# An antibody Fv against a MoaD/ThiS family protein

## The starting design

The starting design is an antibody Fv whose heavy and light chains sit over a short helix and the following loop of a MoaD/ThiS family protein from a Chloroflexota bacterium.

Target sequence: MAGSRQRGPMSGNLTVFVPIGMRPLTGGLRTVSASGATISQVIDDLESRYPGFHMSLVEEGRLKSSLTIAVNSVEQPLGLLARVPKGAEIHIIQAMAGGKC

Starting design: VH: QVQLQQPGAELVRPGASVKLSCKASGYTFTDHFMNWFKQRPDQGLEWIGRIYPGNGVAHYNQKFKDKAILTVDRSSSTAYMQLSSLTSEDSAVYYCTRAIDVYSSTYALDYWGQGTSVTVSS VL: DVVMTQTPLSLPVSLGDQASISCRSSQTLLDIDGDNALHWYLQKPGQSPKLLIYKASIRDSGVPDRFSGSGSGTDFTLKISRVEAEDLGVYFCSQDAHDDITFGGGTKLEIK

Predicted starting complex, target first:
Amino acid sequence: MAGSRQRGPMSGNLTVFVPIGMRPLTGGLRTVSASGATISQVIDDLESRYPGFHMSLVEEGRLKSSLTIAVNSVEQPLGLLARVPKGAEIHIIQAMAGGKC
Amino acid sequence: QVQLQQPGAELVRPGASVKLSCKASGYTFTDHFMNWFKQRPDQGLEWIGRIYPGNGVAHYNQKFKDKAILTVDRSSSTAYMQLSSLTSEDSAVYYCTRAIDVYSSTYALDYWGQGTSVTVSS
Amino acid sequence: DVVMTQTPLSLPVSLGDQASISCRSSQTLLDIDGDNALHWYLQKPGQSPKLLIYKASIRDSGVPDRFSGSGSGTDFTLKISRVEAEDLGVYFCSQDAHDDITFGGGTKLEIK
């Protein structure tokens, strides 16, 4: 059942900062909680609760080239393979400043 | 011309449920969040929640999470709010209102329906 | 919860007067995108609210330039340079800086 109630953010140990272009996927939330030990696992967790995240972030098995992931303010060149420590803050960043969204 | 059409009034009994409709026209339904508000003279405007019509994901004011359910029908460009377990405290005018484009950084509400007056009486 | 406090609650004016309405929030309205997420609405009697100003200072399409908004952080002002009869009603500020939306209690602009 999509649409009638927000699937609540899980009480996870990670905070994901949602870029403007992906906020429709969360019903407008600017941050959501998540779980995972790698960025790939975090994206899978987000997709399970907010359909469309995987298509928005991943192309041909890789993080889209227009995106950068920062974990605790440190950009992660390993993309999907980057490890995520407990309690981390994850920022999804467009490579171009300010994209439309 | 953007329009959000709501029925003018609903008379309901205590304990019942009501499903309020909001038919959108004049814009791309999936480009804008739909929000719902309750207005009573003594309590002003209270935000109930918003829904993204593209995927039906909603975010609710905690006060209303057990009272209201938001849904959409994309094929008819219609948003719905179901209110359950009605009491006299639910008597109010209920507005649907759209936010500016979902890809903007703002949730300002640029068009409002005319409101549905819900009266809960025995 | 973010509390929005409007002053005054009632603002009697003569037509042609300048009017000023204050909105204060219990928390900063500077959002994570760097915008002041503060908006102004007018509700005329018997009508639904209409957007006047968003992001503190941007007039919505079709809003006359006698309306202006200013402020940042927690303290915001709506000004009307020359009140006309069509401007009478209840003015609301609102915020969405913290994902939830809250409205102020309103300011009634009325004729003396």

Residues are numbered sequentially along each chain, without an antibody numbering scheme. Every structure and outcome here reflects how a prediction model sees the interface, and none is a laboratory measurement.

Heavy F33, R50 and Y52 gather around target P24, G27 and G28, while heavy Y107 reaches target G28 and R30. The light chain supplies negative charge: light D31 and D96 form salt bridges with target R30, and light D33 forms one with target R23. Each round applies one or more swaps to the parent sequence, meaning the best design so far, and is judged against it.

## Around the target's helix and glycine loop

Round 1 combines heavy Y103F + light D96R, and the predicted effect is strongly negative. The Fv adopts a different pose, with heavy 103 moving from target G21 to P24. Light 96 gives up its salt bridge and hydrogen bond to target R30, and instead bonds to the backbone of target T26 and G27. Reversing a charge beside an arginine is a plausible cause, although the two swaps cannot be separated.

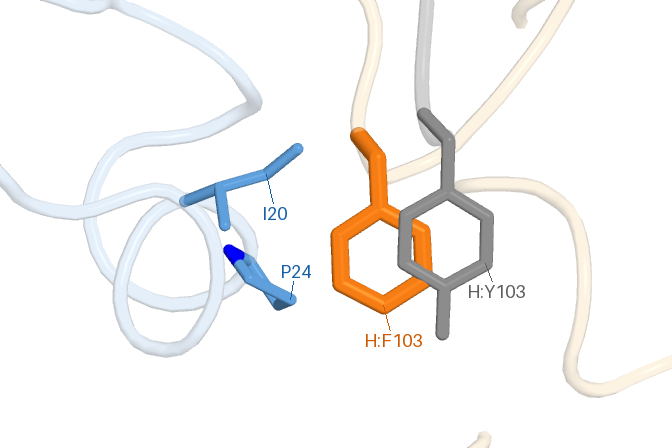
Heavy Y103F near target I20 and P24, with the old binder laid onto the new pose, the old side chain gray, the new one orange and target residues blue. Throughout, dashed lines are the polar contacts of just the one model drawn; some don't hold up in repeat predictions, and the text doesn't count them.

Round 2 tests heavy F33T, which is far inferior by the score. The phenylalanine lies against target P24, G27 and G28, whereas threonine makes no lasting contact. Proline and glycine offer a shallow surface, and a short, partly polar side chain probably cannot reach across to cover it.

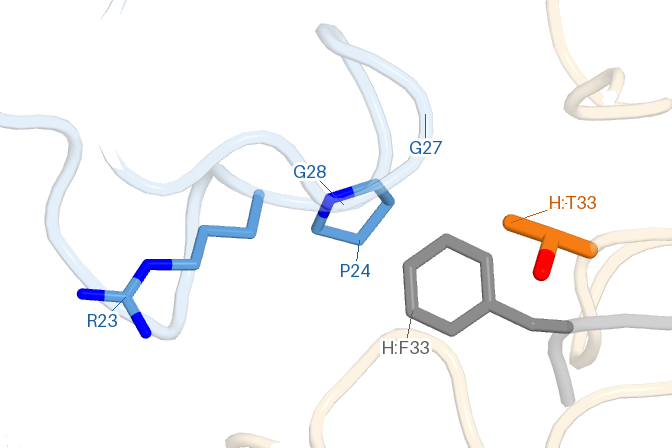
Heavy F33T beside target R23, P24, G27 and G28.

With heavy R50L in round 3, predicted binding is greatly reduced. The arginine hydrogen-bonds to the backbone of target G27 and rests on G28, but leucine only grazes G27. Glycines leave their backbone accessible, which seems to suit a long hydrogen-bond donor much better than a hydrocarbon.

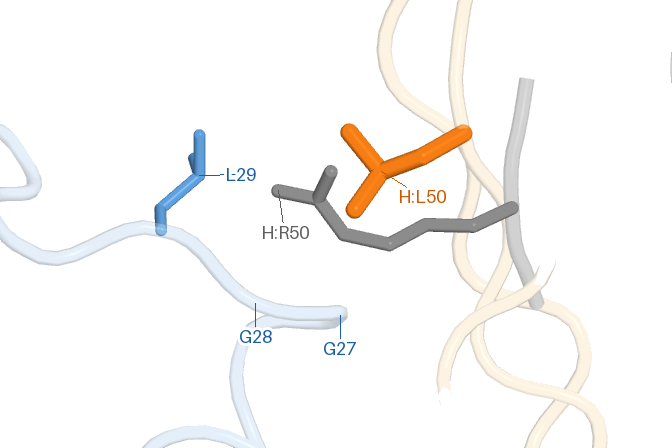
Heavy R50L with target G27, G28 and L29.

Round 4, heavy A58T + heavy Y103D, is predicted to be harmful. Heavy T58 makes a faint new contact with target G27, while heavy 103 leaves target G21 and merely brushes I20 and G98. The pose shifts, and despite some new contacts, heavy V102 loses target P24 and heavy Y107 loses its hydrogen bond to target G28. Either swap could be responsible.

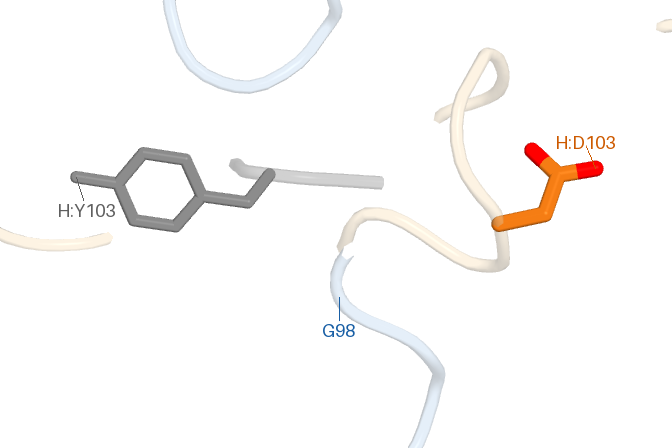
Heavy Y103D near target G98, with the old binder laid onto the new pose.

Round 5 tries heavy F33L, and predicted binding is improved. Leucine keeps the contacts with target P24 and G27 but drops G28. Nearby, heavy R50 now packs against target G27, heavy Y52 reaches target L25, and heavy N55 bonds to the backbone of target P51. Leucine may be long enough to cover the surface that threonine misses, yet compact enough to let its neighbours settle. This variant becomes the parent sequence.

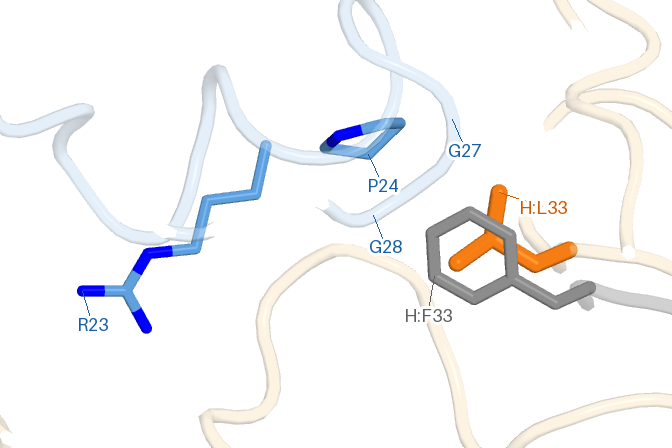
Heavy F33L beside target R23, P24, G27 and G28.

In round 6, heavy R50H has a large negative predicted effect. In the parent sequence, the arginine both packs against and hydrogen-bonds to target G27 and G28. Histidine retains only the bond to G27, and heavy L33 loses target P24. A donor alone is apparently insufficient without arginine's reach and broad, flat end.

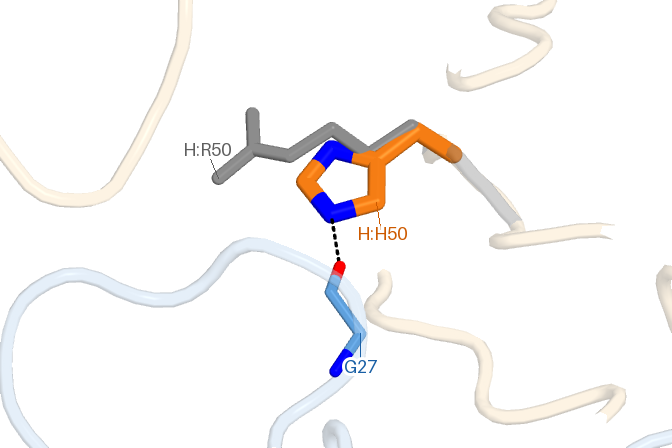
Heavy R50H at target G27, with the old binder laid onto the new pose.

## CDR-H3 and the surrounding loops

Heavy T106V, in round 7, is superior by the score. Threonine has no consistent target contact, and valine only skims target R30, so the contacts do not explain the gain. Exchanging a hydroxyl for a methyl preserves the shape and might subtly change how CDR-H3 sits. The swap joins heavy F33L in the parent sequence.

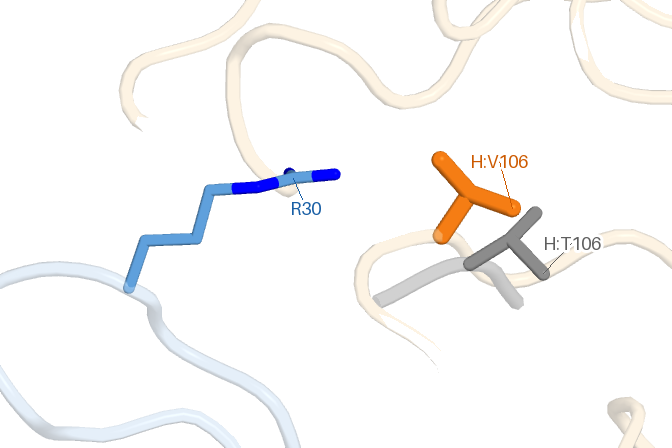
Heavy T106V near target R30.

Round 8 pairs heavy Y52G + light D99E, and predicted binding is reduced. The tyrosine packs against target P24 and L25, whereas glycine hardly meets the target. Light D99, which by now has both a salt bridge and a backbone hydrogen bond to target R30, loses them as glutamate and keeps only target L29. The missing ring and the longer acid are both plausible costs.

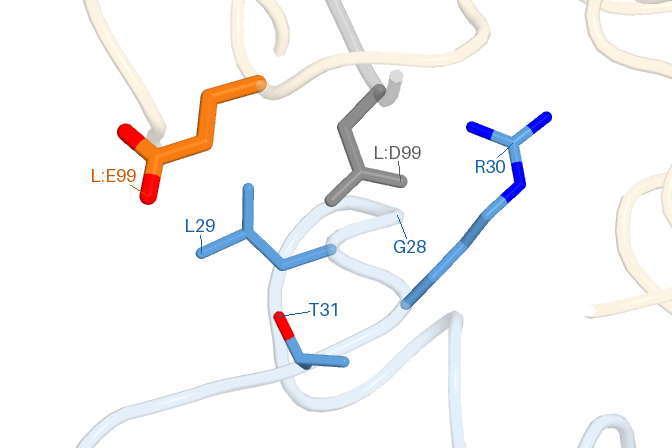
Light D99E with target G28, L29, R30 and T31.

Round 9 introduces heavy Y103W, which leaves predicted binding essentially unchanged. The tyrosine only brushes target I20, while the larger tryptophan packs against target G21 and P24. However, heavy R50 loses its hydrogen bond to target G28, and heavy S105 and light D99 lose theirs to target R30. Gains and losses may cancel, and the swap is not kept.

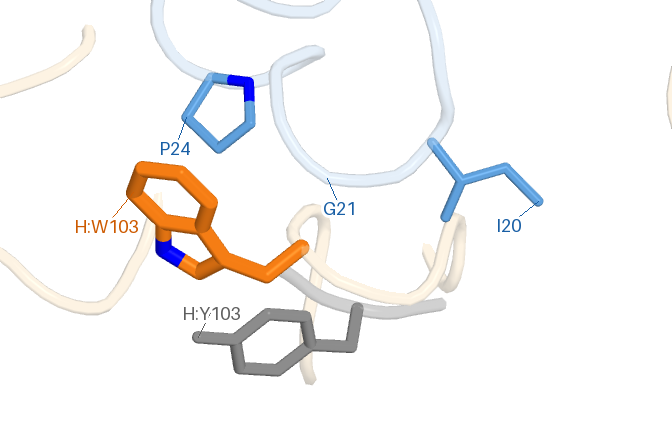
Heavy Y103W beside target I20, G21 and P24.

Round 10, heavy S105L + light D33L, is predicted to be very harmful. In the parent sequence, both residues touch target I20, the serine's backbone bonds to target R30, and the aspartate pairs with target R23. The variant cannot be placed reliably, so its contacts are unknown. Added bulk or lost charge could each account for this.

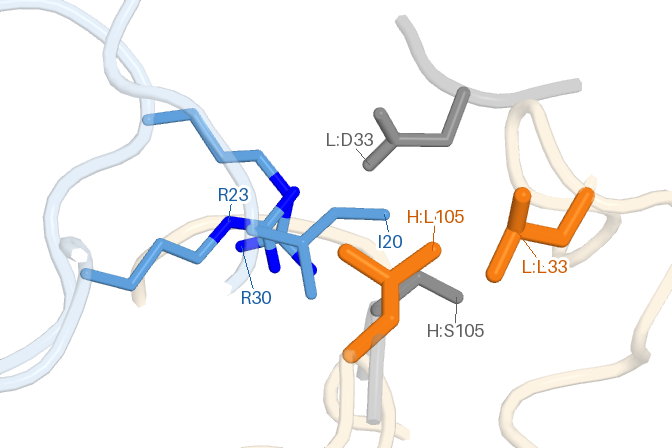
Heavy S105L + light D33L with target I20, R23 and R30.

## The light-chain aspartates and CDR-H2

For light D99G in round 11, the predicted effect is negative. Glycine keeps only faint contact with target L29 and R30, giving up the aspartate's packing, salt bridge and hydrogen bond. Since glutamate also misses those bonds in round 8, the position seems to favor an acid of aspartate's length.

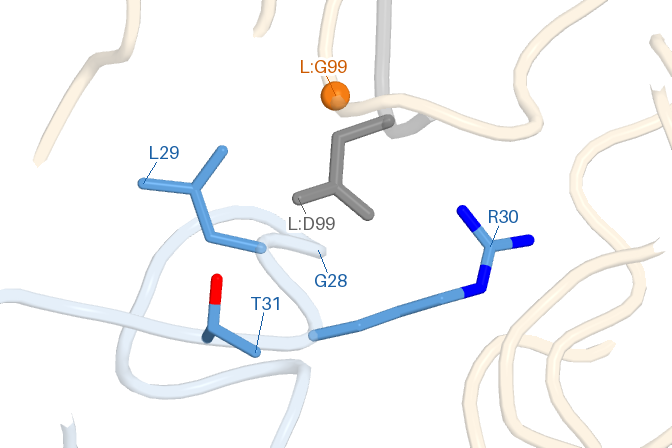
Light D99G with target G28, L29, R30 and T31.

Round 12 makes the swap heavy Y52I, and the result is far inferior by the score. The tyrosine covers target P24 and L25, but no dependable pose emerges with isoleucine. Flat rings pack well against proline, and neither a branched chain nor the earlier glycine is likely to reproduce that fit.

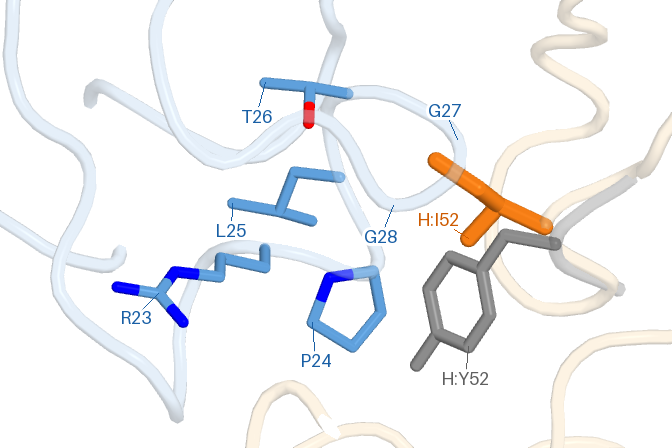
Heavy Y52I near target P24, L25 and G27, with the variant laid onto the earlier design's pose.

In round 13, light D33E + light H98Y is predicted to be harmful. Glutamate still touches target I20 but loses the salt bridge to target R23. Light 98 goes from grazing target R30 to hydrogen-bonding with it through the backbone, while light D99 stops packing against that arginine. Keeping the charge does not guarantee keeping the bridge, though neither swap can be blamed alone.

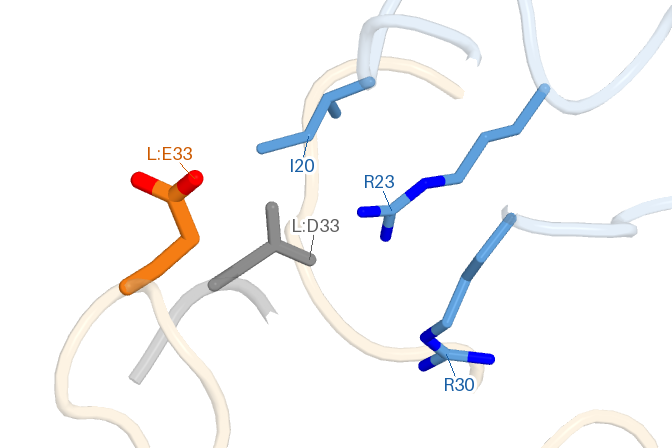
Light D33E with target I20, R23 and R30.

Predicted binding is sharply reduced by heavy R50S in round 14. Serine scarcely reaches target G27, and the arginine's hydrogen bonds to target G27 and G28 disappear. As with histidine, a shorter polar residue seems unable to span the gap in the same way.

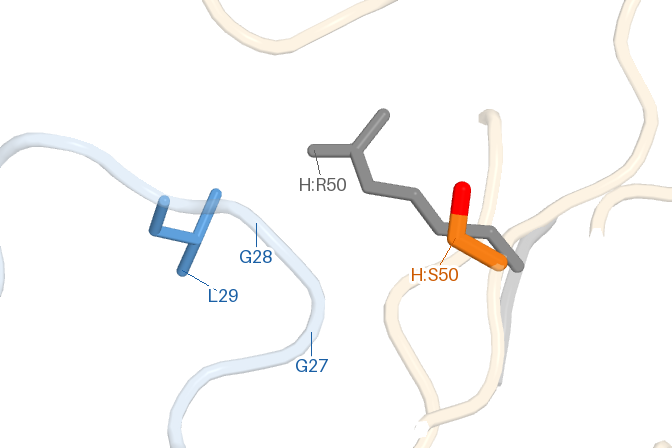
Heavy R50S with target G27, G28 and L29.

Round 15 tests light D33N, with a strongly negative predicted effect. Asparagine resembles aspartate in shape but carries no charge. The salt bridge to target R23 goes, and contact with target I20 fades. Light D31 also loses its bridge to target R30, and light I32 and D99 stop packing there. This suggests that one charge pair helps position much of the light-chain interface.

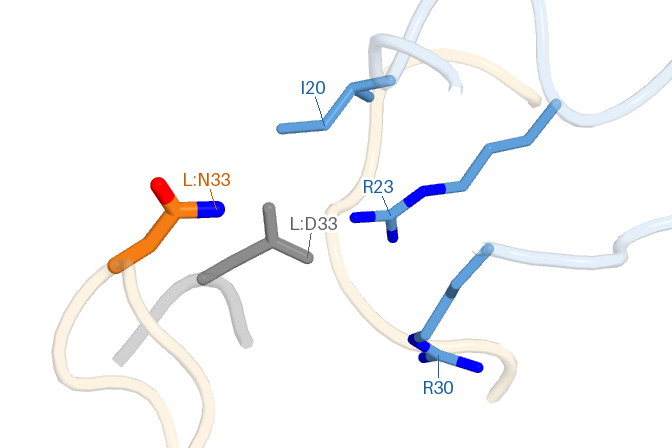
Light D33N with target I20, R23 and R30.

Round 16 combines heavy R50I + light A97Y and proves far inferior by the score. Isoleucine cannot supply the arginine's bonds to target G27 and G28, and tyrosine adds bulk where alanine just grazes target R30. No trustworthy pose results. The other swaps at heavy 50 make the missing arginine a likely cause, but the tyrosine's share is unknown.

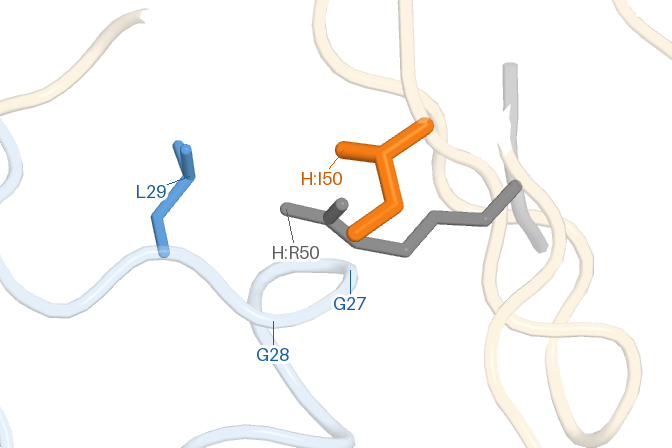
Heavy R50I with target G27, G28 and L29.

## The tip of CDR-H3

In round 17, heavy V102D + heavy Y103W is predicted to be helpful. Heavy 102 loses its packing against target P24 and finds no steady partner, while the tryptophan only brushes target I20 and G98. Elsewhere, heavy Y107 gains packing against target R23 and R30 and heavy N55 against target P51, although heavy R50 and S105 each lose a hydrogen bond.

Tryptophan alone is neutral on the same parent sequence in round 9, so the aspartate appears to matter, by itself or in combination. Its own contacts give no explanation, and it may act by rearranging the loop. Both swaps are kept.

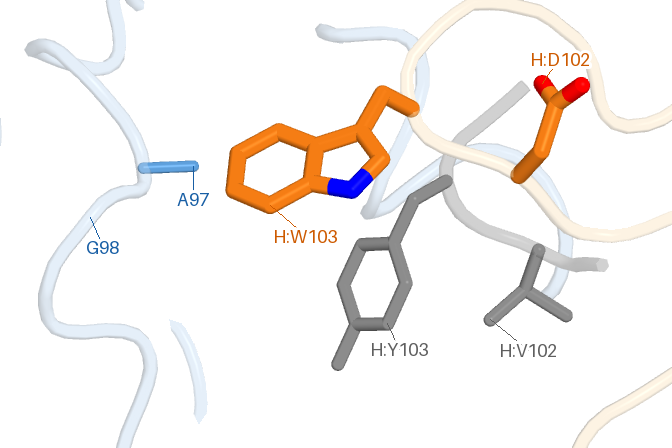
Heavy V102D + heavy Y103W near target A97 and G98, with the old binder laid onto the new pose.

## What the target asks of a binder

The best design overall carries heavy F33L + V102D + Y103W + T106V, with the light chain unaltered. It is far superior to the starting design by the score, and its interface is modelled with confidence.

Final design: VH: QVQLQQPGAELVRPGASVKLSCKASGYTFTDHLMNWFKQRPDQGLEWIGRIYPGNGVAHYNQKFKDKAILTVDRSSSTAYMQLSSLTSEDSAVYYCTRAIDDWSSVYALDYWGQGTSVTVSS VL: DVVMTQTPLSLPVSLGDQASISCRSSQTLLDIDGDNALHWYLQKPGQSPKLLIYKASIRDSGVPDRFSGSGSGTDFTLKISRVEAEDLGVYFCSQDAHDDITFGGGTKLEIK

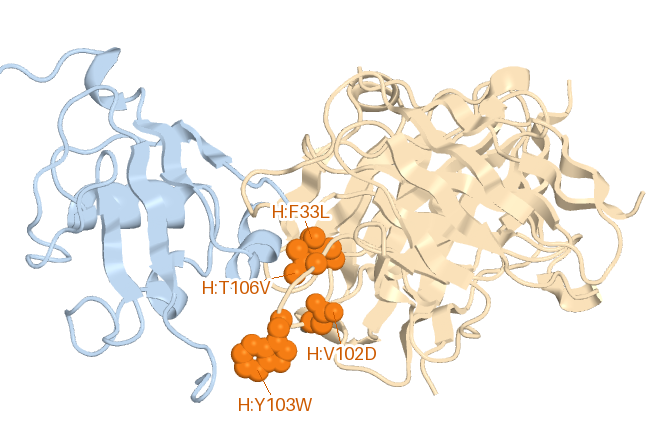
The whole final complex, with the target pale blue, the binder pale orange and side chains that differ from the start as orange spheres.

Over target P24, L25, G27 and G28, the predictions favor close packing and hydrogen bonds to the backbone. That means arginine at heavy 50, tyrosine at heavy 52, and a medium-sized hydrophobic residue at heavy 33, where leucine outranks phenylalanine. Heavy N55 and Y107 add further backbone bonds, though neither is tested by a swap.

Against the target's arginines, the predictions favor aspartates: light D33 for target R23, and light D31, D96 and D99 around target R30. Single swaps support light D33 and D99, whereas light D96 is changed only in a pair and light D31 never. In CDR-H3, valine at heavy 106 and the pairing of heavy D102 with W103 are favored, for reasons the contacts leave unclear.

The predictions argue against replacing heavy R50 or Y52, shrinking heavy 33 to a small polar residue, and removing or reversing the light chain's negative charges. Even glutamate deserves caution, since in both places where it replaces aspartate the modelled salt bridge is lost.